Engineer: The target is HsaB, the reductase subunit of a bacterial flavin-dependent monooxygenase.

Target sequence: MSVDQRTFRKALGCFATGVTVVTAIHPETKALAGVTVSAFSSLSLQPPLVLFCLGHQTSSLDAFVKAGRFAVNILAESQRDLSNRFASRAADKWNGVQWEAWDSGAPILAGCIANLECSVVTTHQGGDHIIFVGHVDRLRQQEGGAPLVYFRGGYVDYAPPSA

Starting binder sequence: GKKLDLLYLFQQLDEFFGRQIYLLNKSDDKKEFEKIKKKVEDKYEEFKEMIEDSDMSKEEKEYGMENLNIYMKDFEKAYKKKQ

A model of the two together, with the target as the first chain:
């Protein structure tokens, strides 16, 4: 017997997270892939590893499976629209998006609080998701700034300590 | 209206429609295709009502409906291939 999906999703929502957009470039078609993901975690310091989880039914899954490289773009507080965009099915979701390439070709999104460029180390099956384990090859973080935060099915305002 | 967030809505749409297209593609049973189609049609109306009854702005509701209709078109395309 398994827990009710609504109850499970509600319980998971109690764990406040940042928001990421994971990006890649398809090695054959050169199509850009970007997906909003809250299922992200640090994993290891030595070697420097992270993970994220992507559903089997994700439309751009083939790009992530085949690319061997990806970027994690940790969103800033001001980037709700970017988060919504990369969670959507819009055909032109890349139109007007500011990004640059580093070494992998995976889009590095502008304005983020941090960007991690990764090589895929391995993947694991996790029910209806795939766990991607990545080695962080290059990173940039913005000193200061406020993160985009998601809690109980909604964005919440970050409130830094008073000065 | 009831509180609804675009990210939450989009994740629900992706999970539901992705699951139904997966089930459709794995089955050869025509009776199962009809059950899936009915479930999708019912859920489409449920999502539509959720969007319409929400506290989202007019622009957000339009964006939500646009995405819902893209998922529905993707399902209809997959269903047609099983005919």
């Amino acid at each position: 017997m398994s827990v009710d999906q609504r109850t499970f999703r509600k319980a998971l929502g109690c764990f406040a997270t940042g928001v990421t957009v994971v990006t890649a470039i398809h090695p054959e078609t050169k199509a850009l892939a970007g997906v909003t993901v809250s299922a992200f975690s640090s994993l290891s310091l030595q070697p420097p590893l992270v993970l994220f989880c992507l559903g089997h039914q994700t439309s751009s899954l083939d790009a992530f499976v085949k690319a061997g490289r990806f970027a994690v773009n940790i969103l800033a507080e001001s980037q709700r629209d970017l988060s919504n965009r990369f969670a959507s099915r819009a055909a032109d979701k890349w139109n007007g998006v500011q990004w640059e390439a580093w070494d992998s070709g995976a889009p590095i999104l502008a304005g983020c609080i941090a960007n991690l460029e990764c090589s895929v180390v391995t993947t694991h099956q996790g029910g209806d998701h795939i766990i991607f384990v990545g080695h962080v090859d290059r990173l940039r973080q913005q000193e200061g700034g406020a993160p985009l935060v998601y809690f109980r099915g909604g964005y919440v305002d970050y409130a830094p300590p008073s000065a | 209206g009831k509180k609804l967030d675009l990210l939450y809505l989009f994740q629900q749409l992706d999970e539901f429609f992705g699951r139904q297209i997966y089930l459709l593609n794995k089955s050869d049973d025509k009776k199962e295709f009809e059950k899936i189609k009915k479930k999708v049609e019912d859920k489409y109306e449920e999502f539509k009502e959720m969007i319409e009854d929400s506290d989202m702005s007019k622009e957000e509701k339009e964006y939500g409906m646009e995405n819902l209709n893209i998922y529905m078109k993707d399902f209809e395309k997959a269903y047609k291939k099983k005919q």

Analyst: All structures and effects described here come from a prediction model, and real binding may differ.

Engineer: What happens with Y to Q at position 63 and N to H at position 67, in the binder's third helix?

Analyst: Predicted binding is weaker. Y63 lies against target S88 and hydrogen bonds to it, while Q63 makes no lasting contact. H67 keeps the asparagine's contact with S88 and its hydrogen bond to the target R89 backbone. Losing the tyrosine is the likelier cost, though the mutations come together.

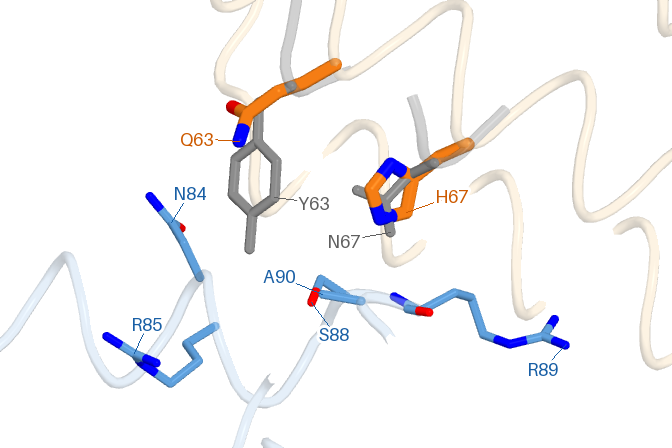
Y to Q at 63 and N to H at 67 near target S88 and R89, with old side chains gray, new ones orange and target residues blue. Throughout, dashed lines are the polar contacts of just the one model drawn; the text goes by what most predictions agree on, which may be fewer bonds.

Engineer: How about L to V at position 6 with D to V at position 74?

Analyst: This mutant ranks lower. In the binder's first helix, V6 still rests on target N84, as leucine does. In the third, D74 forms a salt bridge with target R89, which uncharged valine only grazes. The missing charge pair may explain the drop.

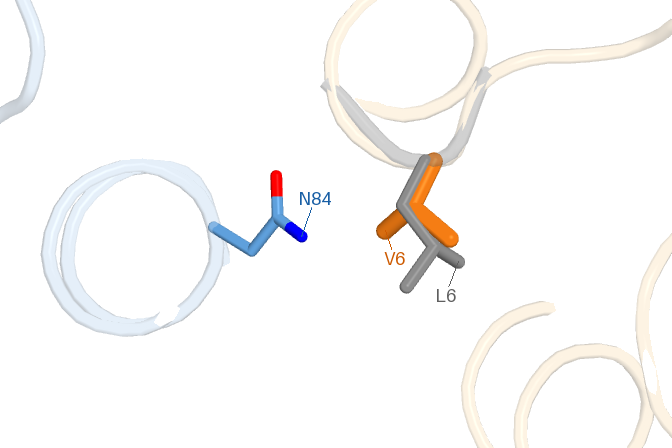
L to V at 6, beside target N84.

Engineer: And Q to F at position 11, in the first helix?

Analyst: Predicted binding is stronger, and this becomes the parent sequence. Q11 has no consistent partner, whereas F11 sits against target T36 and Y150. The ring plausibly covers the threonine methyl and tyrosine ring better than a polar amide can. Nearby, binder D5 and Y8 lose hydrogen bonds to target Y150, while D5 gains one to the target Y155 backbone and binder L7 gains a backbone hydrogen bond with target N84.

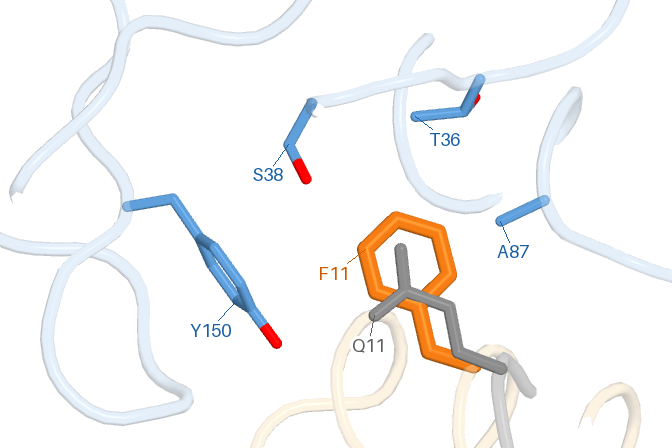
Q to F at 11, with target T36, S38, A87 and Y150.

Engineer: What about L to Y at position 7 with D to T at position 74?

Analyst: The mutant is far less likely to bind, by the model. In the parent sequence, L7 nestles among target V19, T36, Y150 and Y155, and D74 pairs with target R89. The mutant cannot be placed reliably, so its contacts are unknown. Tyrosine may crowd the leucine's site, and threonine gives up the charge, but these effects can't be separated.

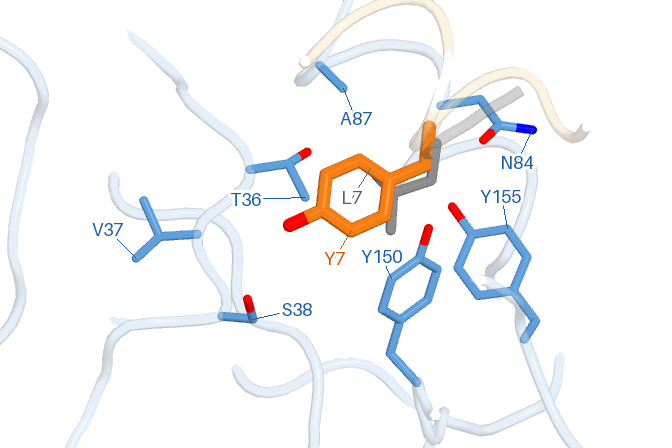
L to Y at 7, with target T36, N84, Y150 and Y155.

Engineer: What does L to H at position 7 do alone?

Analyst: Predicted affinity is much lower, with no dependable binding geometry. This implicates position 7 directly. The largely nonpolar patch formed by target V19, T36, Y150 and Y155 probably suits a branched hydrocarbon better than a flat, polar ring.

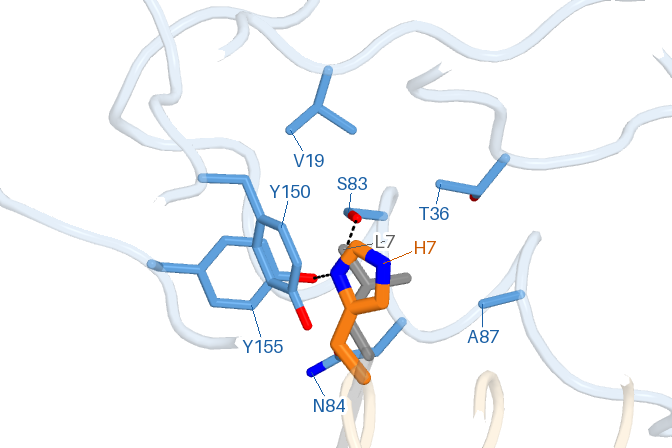
L to H at 7, with target V19, T36, Y150 and Y155.

Engineer: And F to Q at position 10?

Analyst: The modelled interaction gets much weaker. F10, a turn along from L7, spreads across target N84, A87 and S88. With glutamine, the binder's placement becomes uncertain. I infer that this stretch needs a broad hydrophobic side chain over it, even though some of its residues are polar.

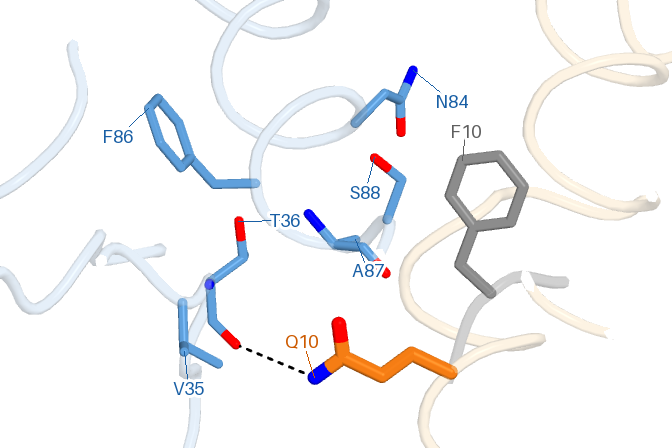
F to Q at 10, with target N84, A87 and S88.

Engineer: Suppose we take F to Y at position 11 and Y to Q at position 71?

Analyst: That ranks far lower. Y11 keeps the phenylalanine's contact with target Y150 and hydrogen bonds to target S38, but leaves target T36. In the third helix, Q71 still touches target R89, without a ring to lay against it. Binder D14 gains a salt bridge to R89, and binder D5 loses its bond to the target Y155 backbone. The new polar contacts apparently don't make up for the losses.

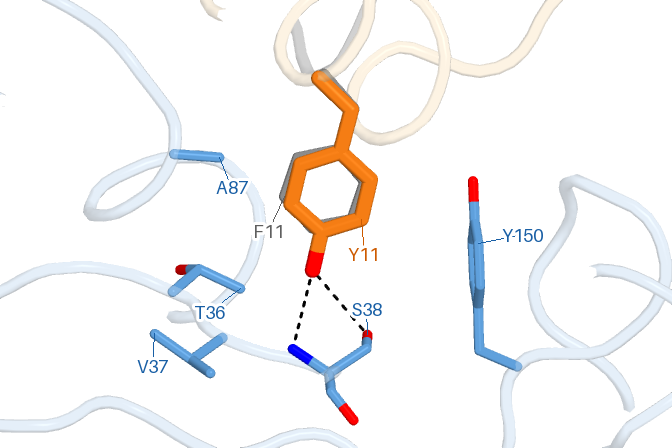
F to Y at 11, with target T36, S38 and Y150.

Engineer: What about L to Q at position 7 with Y to F at position 71?

Analyst: Predicted binding is much weaker, and the model finds no convincing arrangement. Glutamine puts an amide where leucine meets the target's nonpolar patch, which fits the histidine result. F71 retains a ring that could lie on target R89, but its own effect is unknown.

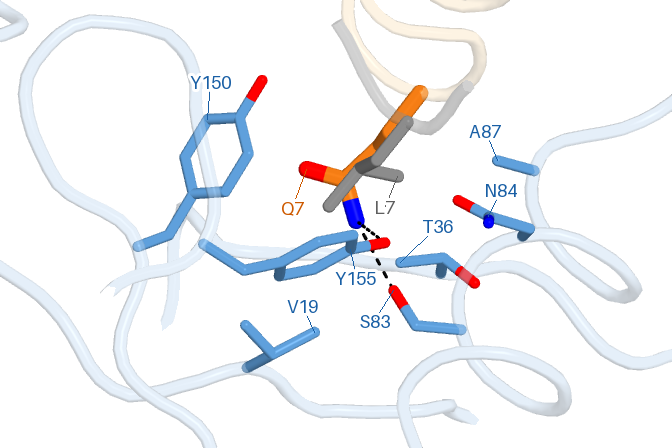
L to Q at 7, with target V19, T36, Y150 and Y155.

Engineer: And F to Q at position 11 with G to Y at position 18?

Analyst: The mutant is less likely to bind, by the model. Farther along the first helix, G18 only brushes target Q57, while Y18 leans on it and hydrogen bonds to target R89. But Q11 gives up the ring's fit against target T36 and Y150, just skimming Y150 and target R9. Binder L7 also loses T36 and its hydrogen bond with target N84. Any benefit from Y18 seems outweighed.

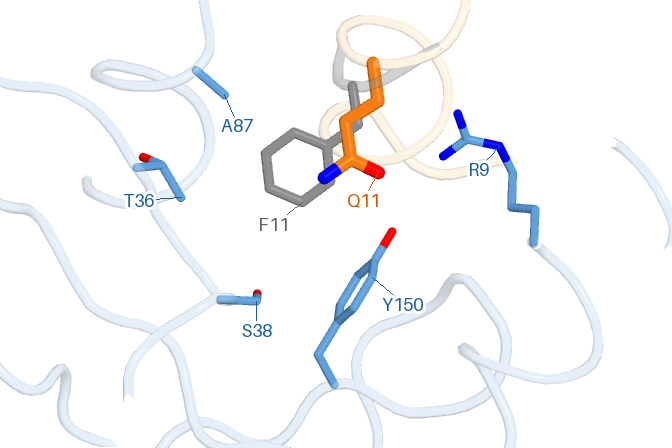
F to Q at 11, with target R9, T36 and Y150.

Engineer: What does F to Y at position 11 do by itself?

Analyst: Predicted affinity is lower. Tyrosine stays against target Y150 and hydrogen bonds to both the side chain and backbone of target S38, but again loses target T36. Binder D5 and L7 lose their hydrogen bonds with target Y155 and N84, respectively. The hydroxyl may pull the ring out of its preferred position. The larger drop when Q71 is also present suggests that binder Y71 contributes too.

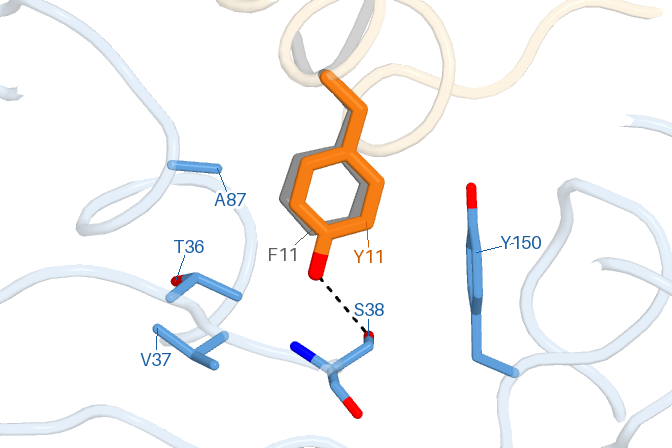
F to Y at 11, with target T36, S38 and Y150.

Engineer: How about Y to F at position 22?

Analyst: Predicted binding is essentially unchanged, so the parent sequence stays. Y22, far along the first helix, has no regular contact with the target, and F22 only grazes target Q57. The hydroxyl seems to matter little here.

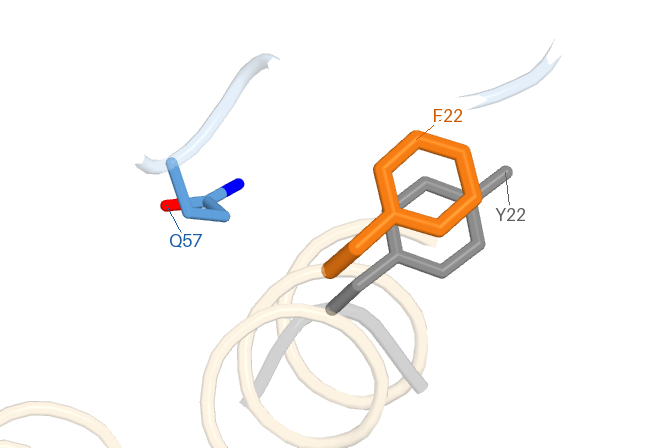
Y to F at 22, near target Q57.

Engineer: And L to Q at position 7 with D to S at position 14?

Analyst: It ranks far lower, with no trustworthy placement on the target. D14 has no persistent target partner in the parent sequence, while L7 meets target V19, T36, Y150 and Y155. Losing the leucine is the likelier cause, since every mutant replacing it fares this way.

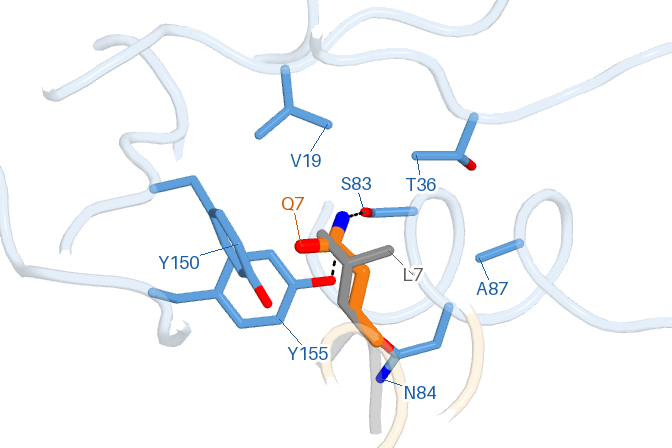
L to Q at 7, with target V19, T36, Y150 and Y155.

Engineer: What about F to L at position 11?

Analyst: The modelled interaction gets weaker. Leucine keeps no stable hold on target T36 or Y150. Binder Y8 regains its backbone hydrogen bond with Y150, while binder D5 loses its bond to target Y155. Hydrophobicity alone seems insufficient, and the reach and flat face of phenylalanine probably matter.

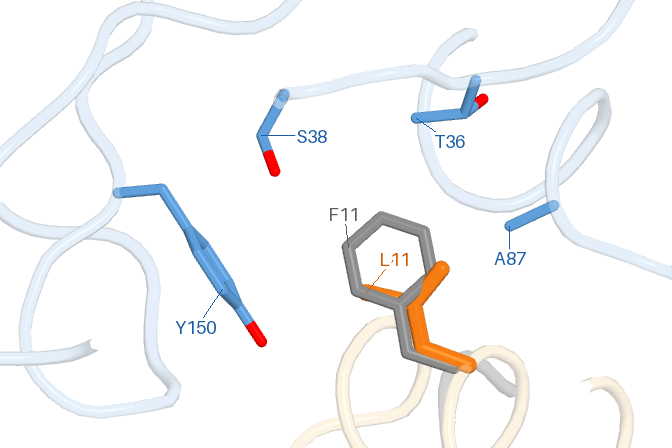
F to L at 11, with target T36, S38, A87 and Y150.

Engineer: And Q to R at position 12 with D to E at position 74?

Analyst: Predicted affinity is higher, making this the parent sequence. E74 keeps the salt bridge to target R89 and, being longer than aspartate, also lies along that side chain. Binder D14 gains a salt bridge to R89, and binder N67 settles against it. In the first helix, Q12 hardly reaches target R9, while R12 rests against it, bringing positive charges close together. That would normally repel, so the closer fit around R89 is the easier explanation, but neither mutation is tested alone.

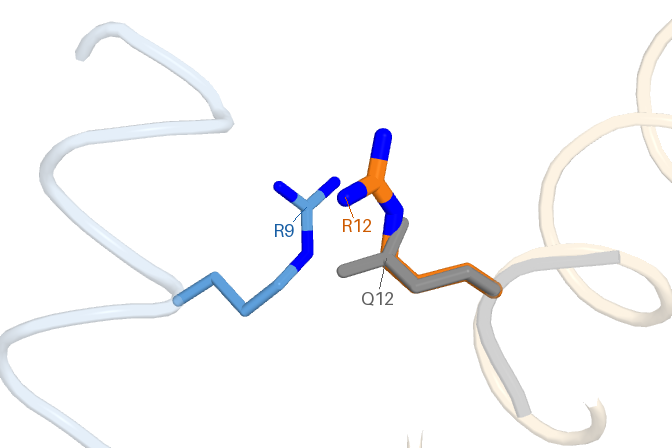
Q to R at 12, beside target R9.

Engineer: What does F to Y at position 17 do?

Analyst: The mutant ranks about the same and isn't kept. Neither ring at this first-helix position engages the target. Binder N67 no longer rests against target R89, with little apparent consequence.

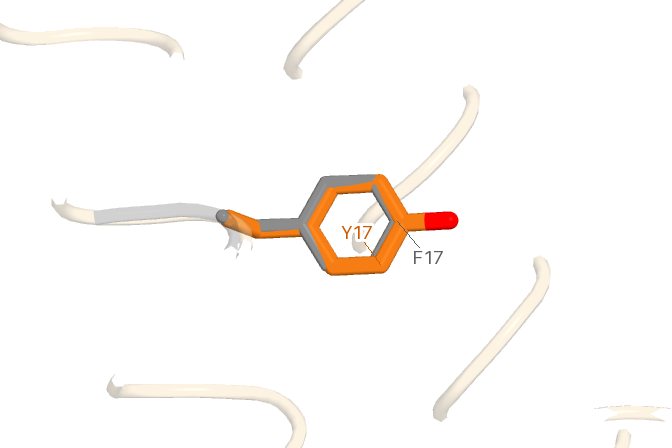
F to Y at 17, with no target residue close enough to be drawn.

Engineer: And F to V at position 10 with F to W at position 11?

Analyst: Predicted binding is far weaker, and the model cannot settle on a complex. Valine may be too small to cover target N84, A87 and S88, and tryptophan too bulky beside target T36 and Y150. Either or both could be responsible.

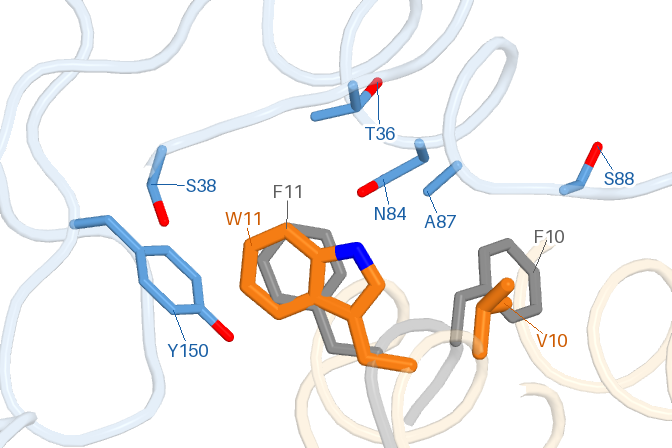
F to V at 10 and F to W at 11, with target T36, N84, A87, S88 and Y150.

Engineer: Which sequence comes out best overall?

Analyst: The one with Q to F at position 11, Q to R at position 12 and D to E at position 74. It ranks far higher than the start, and the model is confident in its interface.

Final sequence: GKKLDLLYLFFRLDEFFGRQIYLLNKSDDKKEFEKIKKKVEDKYEEFKEMIEDSDMSKEEKEYGMENLNIYMKEFEKAYKKKQ

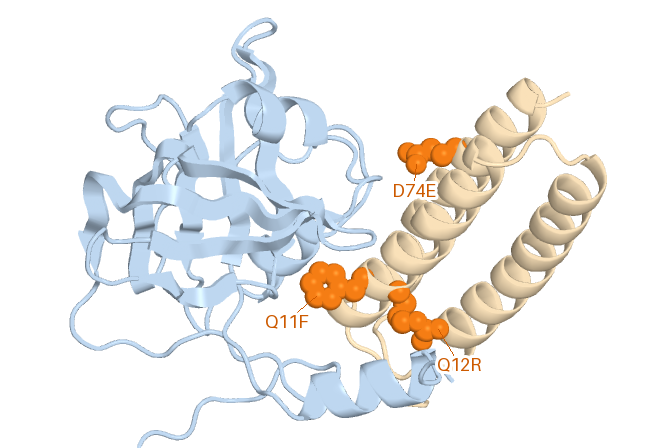
The whole final complex, with the target pale blue, the binder pale orange and side chains that differ from the start as orange spheres.

Engineer: So what does this target want from a binder?

Analyst: The predictions favor a closely fitted hydrophobic face on the first helix: leucine at 7 against target V19, T36, Y150 and Y155, phenylalanine at 10 across target N84, A87 and S88, and phenylalanine at 11 on T36 and Y150. They disfavor polar replacements at these positions, even one that adds hydrogen bonds, and leucine is no substitute at 11.

They also favor surrounding target S88 and R89, with binder Y63 hydrogen bonding to S88, N67 to the R89 backbone, Y71 lying against R89, and acidic residues at 14 and 74 pairing with its charge. Binder E15 similarly pairs with target R9. These preferences are less certain, since they rest on combined mutations or contacts alone, but removing the tyrosines at 63 and 71 or the charge at 74 looks best avoided. Swapping phenylalanine and tyrosine at 17 or 22 makes little predicted difference.